# Side-chain replacements in a peroxiredoxin minibinder

The target was the glutathione-dependent peroxiredoxin from *Oceanicaulis*.

Target sequence: MKVILGQRIPDVYVGHLDEAGSPVSISLRGILDQGTHIVIGVPGAFTPICTKRHLPRFIEKAPALKQSGFDQISCIVSNDPFAVDQWRRQIDPEGRLQFYADGPMAFSRWFGLTETLPDHLHMGERSKRYLLIVRNGVVQRVNIERTVIEFTCTGPEDLDADSLAF

Starting binder sequence: PPLPKLRDPAVADRINDSYKKMVDLSDRGISTPEEFAESMRLLMRYMDLVDEGDLAEAERTIQELRRKIDELIRRAQ

The two are predicted to dock like this:
Amino acid sequence: MKVILGQRIPDVYVGHLDEAGSPVSISLRGILDQGTHIVIGVPGAFTPICTKRHLPRFIEKAPALKQSGFDQISCIVSNDPFAVDQWRRQIDPEGRLQFYADGPMAFSRWFGLTETLPDHLHMGERSKRYLLIVRNGVVQRVNIERTVIEFTCTGPEDLDADSLAF
Amino acid sequence: PPLPKLRDPAVADRINDSYKKMVDLSDRGISTPEEFAESMRLLMRYMDLVDEGDLAEAERTIQELRRKIDELIRRAQ
Repeated sequence: MKVILGQRIPDVYVGHLDEAGSPVSISLRGILDQGTHIVIGVPGAFTPICTKRHLPRFIEKAPALKQSGFDQISCIVSNDPFAVDQWRRQIDPEGRLQFYADGPMAFSRWFGLTETLPDHLHMGERSKRYLLIVRNGVVQRVNIERTVIEFTCTGPEDLDADSLAF
Repeated sequence: PPLPKLRDPAVADRINDSYKKMVDLSDRGISTPEEFAESMRLLMRYMDLVDEGDLAEAERTIQELRRKIDELIRRAQ
């Protein structure tokens, strides 16, 4: 599936940890069917670009983005929920973003947004770095980085919250 | 806040070009794992130096990386 713009969010489940630390499944469609959302796909927790550049920009801008009309900023991560929970505690202790574990990459693979990284990296297949705007469960904007090493079009600067009409 | 200099198209294209060549050389078995790792360290360093605004050292770093890539391409010929 390579057509993304205008598509309805697939009926897939993603993971997170409950308050007792147990993995639970959550319907991503159930989350995204209502309201206006930023959805960020990333190659992996603790990786350098995700940790040092991509997520910090969104965490910094999250209050302004929510004030401008985004209901939730969701990060879909190519890892298990245990790794994702530790990562989000480190980079987003105030909980400004929502982090969802998608180790099977069910969401990213549905849109054809995965890639196999070079063998020397020992990372295997990962989600690409991408940014979606989803309104009432339908993809309204799609930005995809050319390579895993780049961060040029998937930041909050590429969706200037003051310029978006709702 | 202002966009990082990594979004400058010239900088982004250098990163893309270098990375794609590095991956191609690795996939074809031309570069060793150690050579790929060294190239990756230089590329990551270049990105950090651009972010820090040390453009003179950034230029030296990317030129070192380019020289290493060119040597590997010549090895493939």

Every structure and outcome here was computed rather than measured.

## N16W/Y19F

The N16W/Y19F variant was dropped, with weaker predicted binding than the starting design. Binder Trp16 still lay against target Arg146 and Glu150 but lost Asn16's hydrogen bond to the glutamate. Binder Phe19 kept the tyrosine's neighbors and added target Val148. Losing either the amide or the hydroxyl could have been responsible.

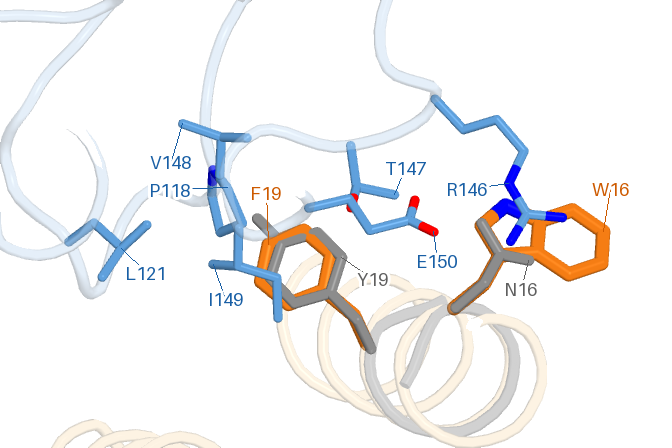
N16W/Y19F near target Arg146, Ile149 and Glu150, with old side chains gray, new ones orange and target residues blue. Only one of the repeated predictions is pictured each time, with dashes for its possible hydrogen bonds; the text counts only contacts that most of the models share.

## N16R/V23S

The N16R/V23S variant was predicted to perform on par with the current lead, still the starting design, and was not kept. Binder Arg16 formed a salt bridge with target Glu150 but approached the similarly charged Arg146, which lost its bonds to binder Ala12 and Asp13. These effects may have canceled. Binder Ser23, like valine, touched target Pro118.

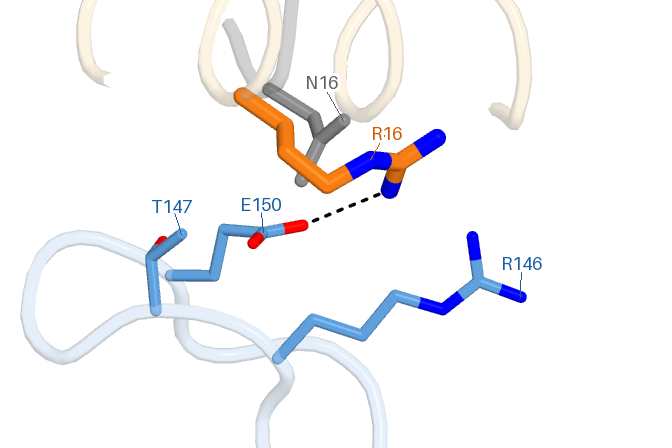
N16R beside target Arg146, Thr147 and Glu150.

## L3N/Y19F/M44F

Introducing L3N/Y19F/M44F lowered predicted affinity. Binder Phe19 and Phe44 reached target Val148 and Ile49, respectively, but Asn3 lost leucine's contact with target Glu157, and binder Ala12 lost its backbone hydrogen bond to target Arg146. The added hydrophobic contact apparently did not compensate.

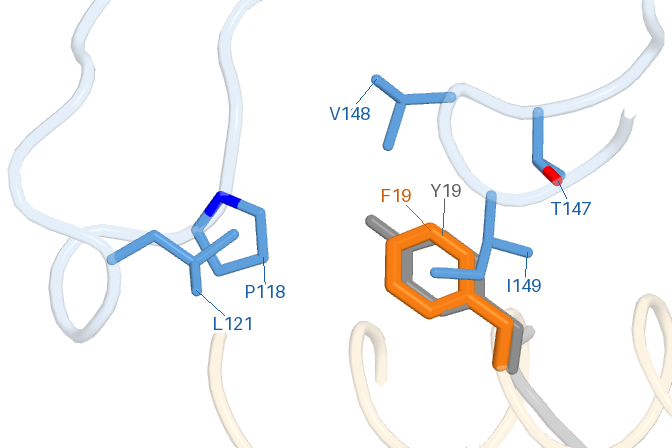
Y19F among target Thr147, Val148 and Ile149.

## R7A/N16V/M44L

The R7A/N16V/M44L variant showed reduced predicted binding and could not be placed reliably. Binder Arg7 had bonded to target Thr152, Glu157 and Asp158, Asn16 to target Glu150, and Met44 had touched target Pro48 and Ile149. Alanine and valine side chains cannot make those polar bonds, a plausible cost.

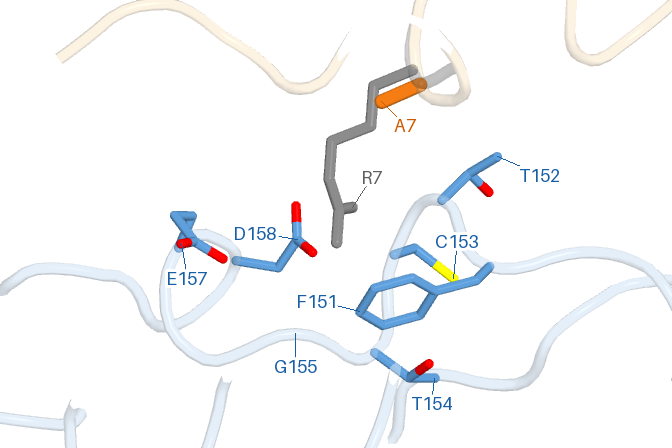
R7A near target Thr152, Glu157 and Asp158.

## Y19S/M40Y/D51H

The Y19S/M40Y/D51H variant was discarded, with far weaker predicted binding and no trustworthy bound arrangement. The replacements removed a ring from target Thr147 and Ile149, enlarged a side chain that had grazed Ile149, and withdrew an acidic partner from target Arg53. Their individual costs could not be separated.

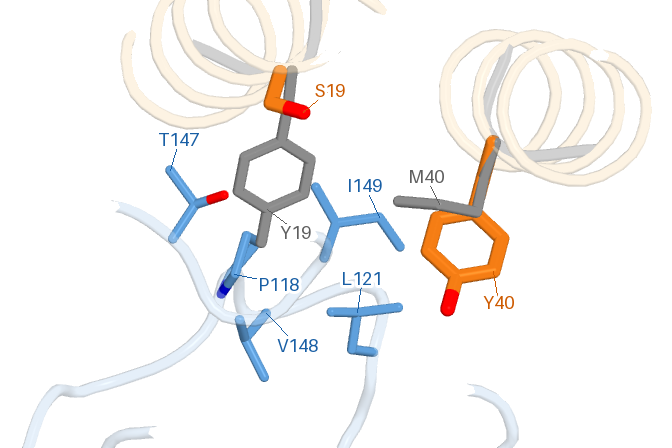
Y19S/M40Y laid onto the earlier design's pose, near target Leu121, Thr147 and Ile149.

## N16H/V23S

The N16H/V23S variant performed better in the predictions and became the current lead. Binder His16 preserved the hydrogen bond to target Glu150 and the contact with Arg146. Binder Ser23 stayed against target Pro118, now also touched by binder Tyr19, while binder Asp27 approached the similarly charged target Asp119.

This variant differed from N16R/V23S only at position 16, so histidine was favored over arginine there. A compact, largely neutral ring could plausibly bond to the target's glutamate without repelling its arginine.

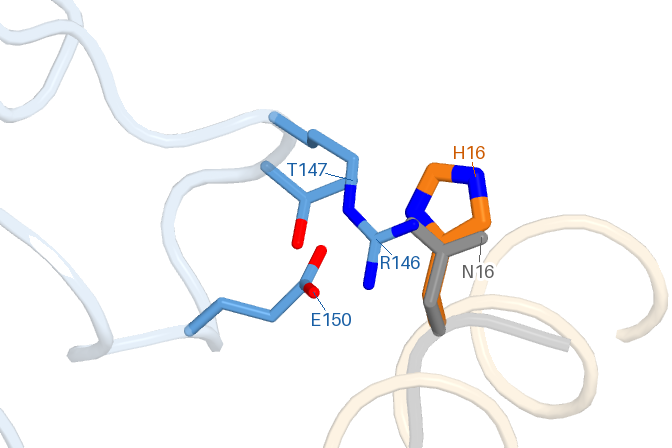
N16H beside target Arg146, Thr147 and Glu150.

## H16Y/S26A/S39N

Introducing H16Y/S26A/S39N lowered computed affinity. Binder Tyr16 touched target Arg146 and Thr147 but lost Glu150 altogether, a possible cause. Binder Ala26 gave up serine's hydrogen bond to target His120, although the backbone of binder Ser31 supplied another. Position 39 made no lasting contact in either form.

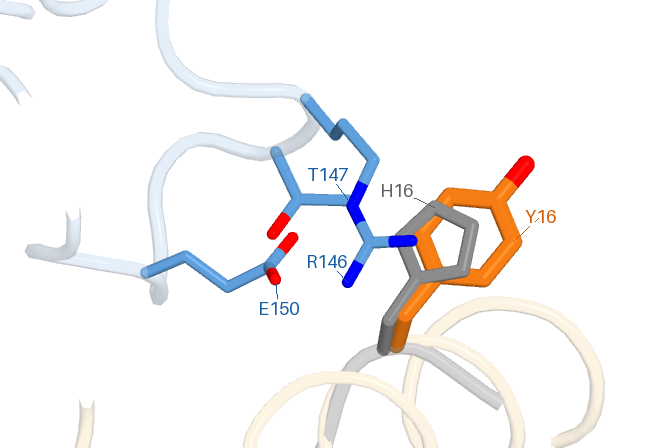
H16Y near target Arg146, Thr147 and Glu150.

## D27R/P33I/M40L

The D27R/P33I/M40L variant showed reduced binding in the model. Reversing the charge near target Asp119 produced no salt bridge, as binder Arg27 found no stable partner. Binder Ile33 and Leu40 reproduced their predecessors' contacts, while Ser23 slipped off target Pro118. The contacts offered no clear culprit.

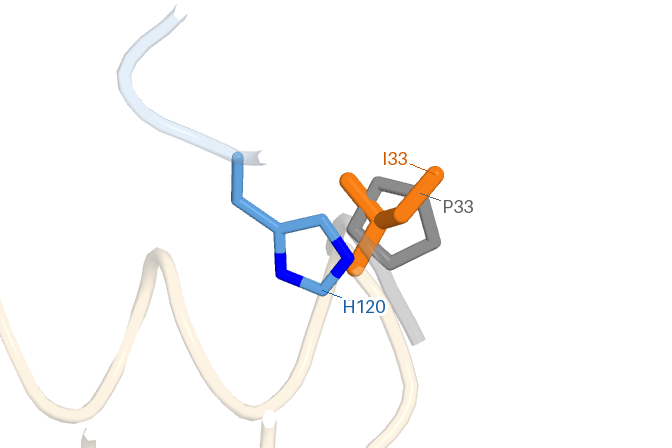
P33I beside target His120.

## M40A/Q63R

The M40A/Q63R variant was dropped for weaker predicted binding. Binder Ala40 lost methionine's faint contact with target Leu121 and Ile149, and binder Ser26 lost its hydrogen bond to target His120. Position 63, on the third helix, stayed out of contact, making the shortened side chain the likelier cause.

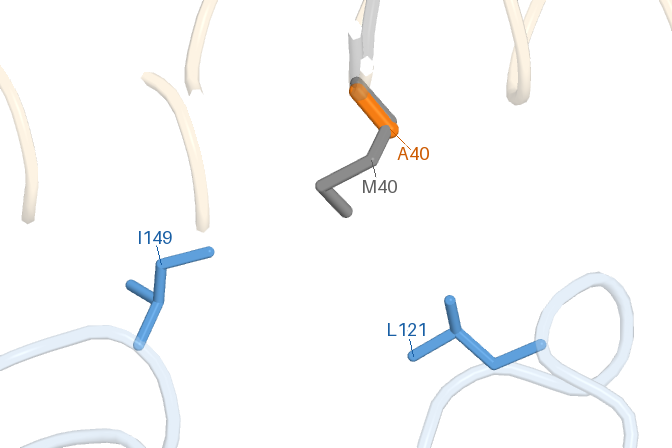
M40A facing target Leu121 and Ile149.

## L3H/S26A

The L3H/S26A variant matched the current lead in the predictions and was not adopted. Binder position 3 had already lost steady target contact, and histidine did not restore it. Binder Ala26 rested on target His120 without serine's hydrogen bond, perhaps offset by a new one from the binder's Ser31 backbone.

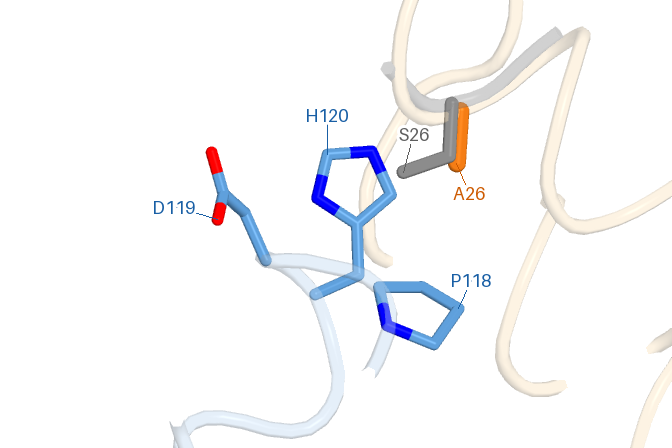
S26A near target Pro118, Asp119 and His120.

## L6Q/H16Q/P33L

Introducing L6Q/H16Q/P33L sharply lowered predicted affinity and left the binder's placement uncertain. Binder Leu6 had touched target Arg53, His16 had bonded to target Glu150, and Pro33 had met target His120. Disturbing these separate patches together may have been too much.

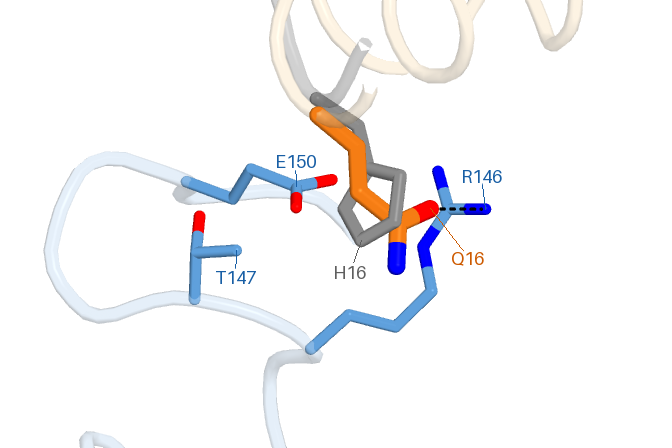
H16Q beside target Arg146, Thr147 and Glu150.

## S26A/A76G

The S26A/A76G variant showed essentially unchanged predicted binding, so the current lead stood. Target His120 again exchanged its hydrogen bond with binder Ser26 for one with the Ser31 backbone, while binder position 76 remained off the interface. This repetition suggested that the serine hydroxyl was dispensable.

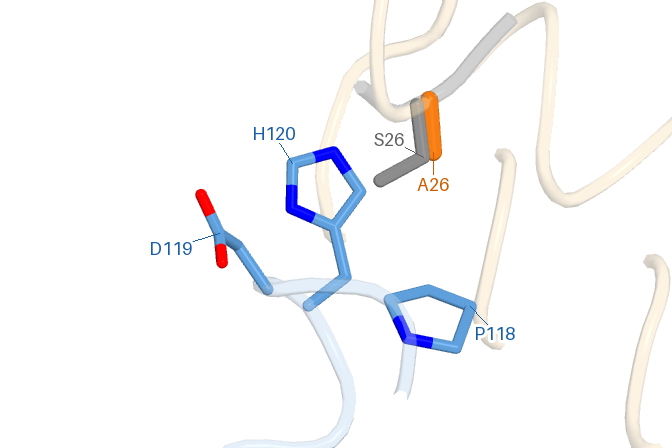
S26A alongside target Pro118, Asp119 and His120.

## L6Q/H16Y/S26A

The L6Q/H16Y/S26A variant was set aside as a weaker predicted binder. Binder Gln6 traded leucine's contact with target Arg53 for a hydrogen bond to the target's Phe151 backbone. Binder Tyr16 touched target Glu150 but no longer bonded to it. Since S26A had been tolerated elsewhere, suspicion fell on the other replacements.

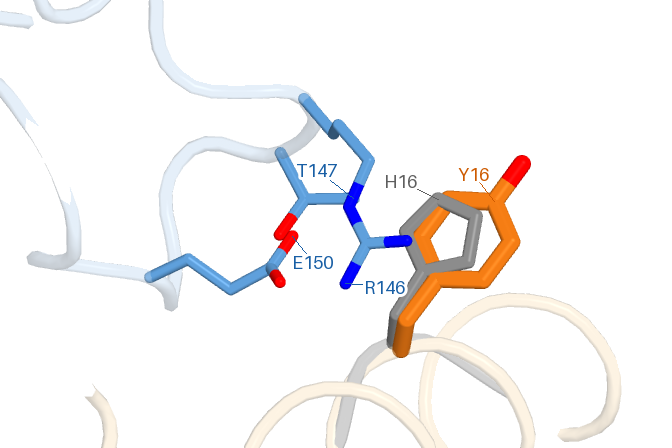
H16Y facing target Arg146, Thr147 and Glu150.

## P1N/L3W/M40W

The P1N/L3W/M40W variant outperformed the current lead in the predictions, and all three replacements were carried forward. Binder Trp40 settled against target Leu121 and Ile149, which methionine had only brushed. Binder Ile15 also reached that isoleucine, and Ser26 gained a hydrogen bond to the target's His120 backbone.

Binder Asn1, like proline, made no steady contact, and Trp3 merely grazed target Glu157. A broad indole filling hydrophobic space at position 40 was therefore the likeliest explanation, although no variant isolated it.

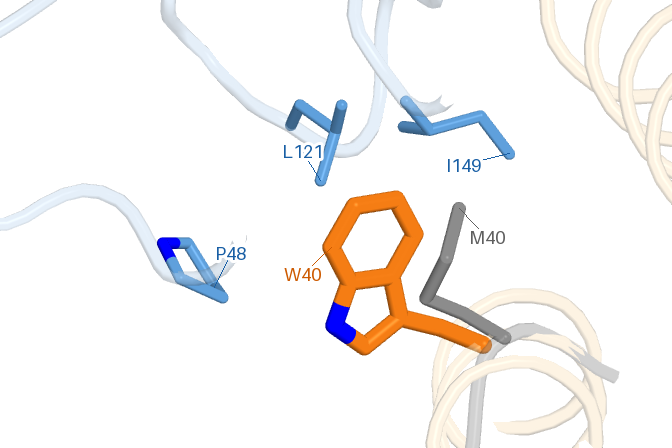
M40W among target Pro48, Leu121 and Ile149.

## K20F/S23V/D51A

Introducing K20F/S23V/D51A greatly lowered predicted affinity. Binder Ala51 lost aspartate's salt bridge to target Arg53, and Phe20 lost lysine's slight contact with target Thr147. Binder Val23 still touched target Pro118, but binder Ser26 and Asp27 lost their hydrogen bonds to the target backbone. Polar losses on both helices probably contributed.

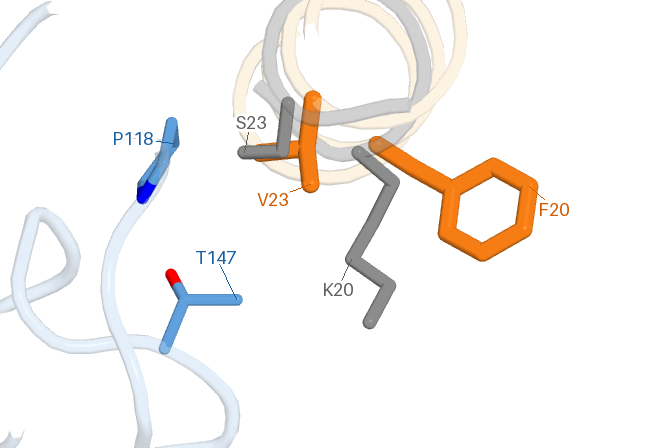
K20F/S23V near target Pro118 and Thr147.

## W3Y/F36Y

The W3Y/F36Y variant showed reduced computed binding. Binder Tyr3 engaged more than tryptophan had, touching target Phe151 and Glu157 and hydrogen-bonding to Asp158. However, binder Tyr36 lost target Pro118, and binder Ser26 lost its bond to the target's His120 backbone. The added hydroxyl at position 36 may have fitted poorly in this largely nonpolar patch.

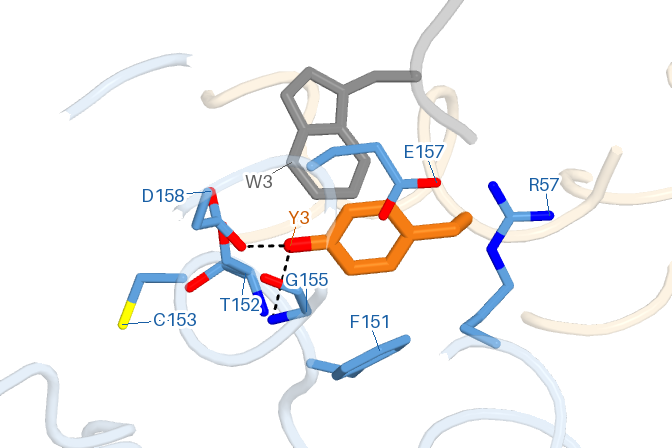
W3Y near target Phe151, Glu157 and Asp158, with the old binder laid onto the new pose.

## I15Y/F36K

The I15Y/F36K variant was rejected, with much weaker predicted binding. Binder Lys36 retained target His120 but lost Pro118 and Leu121, suggesting that a flexible, charged chain could not substitute for the ring. Binder Tyr15 kept target Ile149 and added Glu150, but hydrogen bonds from binder Ala12 to target Arg146 and from Ser26 to the target backbone disappeared.

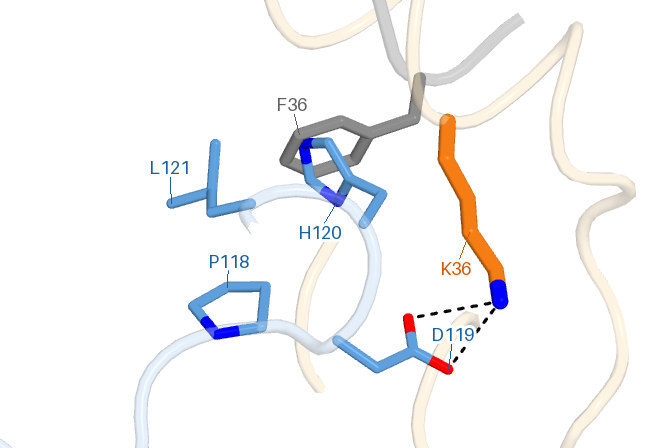
F36K beside target Pro118, His120 and Leu121.

## The final design

The best design carried P1N/L3W/N16H/V23S/M40W. It was predicted to bind far better than the start, with a confidently modeled interface.

Final sequence: NPWPKLRDPAVADRIHDSYKKMSDLSDRGISTPEEFAESWRLLMRYMDLVDEGDLAEAERTIQELRRKIDELIRRAQ

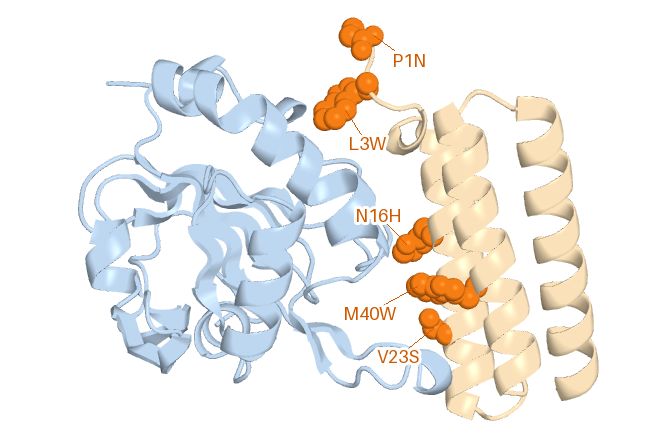
The final complex, with the target pale blue, the binder pale orange and side chains that differ from the start as orange spheres.

## What this target wants from a binder

The predictions favored aromatic and hydrophobic cover for target Pro118, Leu121 and Ile149, supplied by binder Ile15, Tyr19, Phe36, Trp40 and Leu43. Around it they favored complementary charges: binder Arg7 against target Asp158, Asp13 against target Arg146, and Asp48 and Asp51 against target Arg53. At binder position 16, histidine hydrogen-bonded to target Glu150 fared best, accompanied by a small serine at 23. Position 26 tolerated serine or alanine.

With the caution that replacements always came in groups, the predictions argued against larger aromatics at binder position 16, added polarity at 36, alanine at 40, and removing the charges at 7 or 51. New contacts often failed to help when existing ones were lost.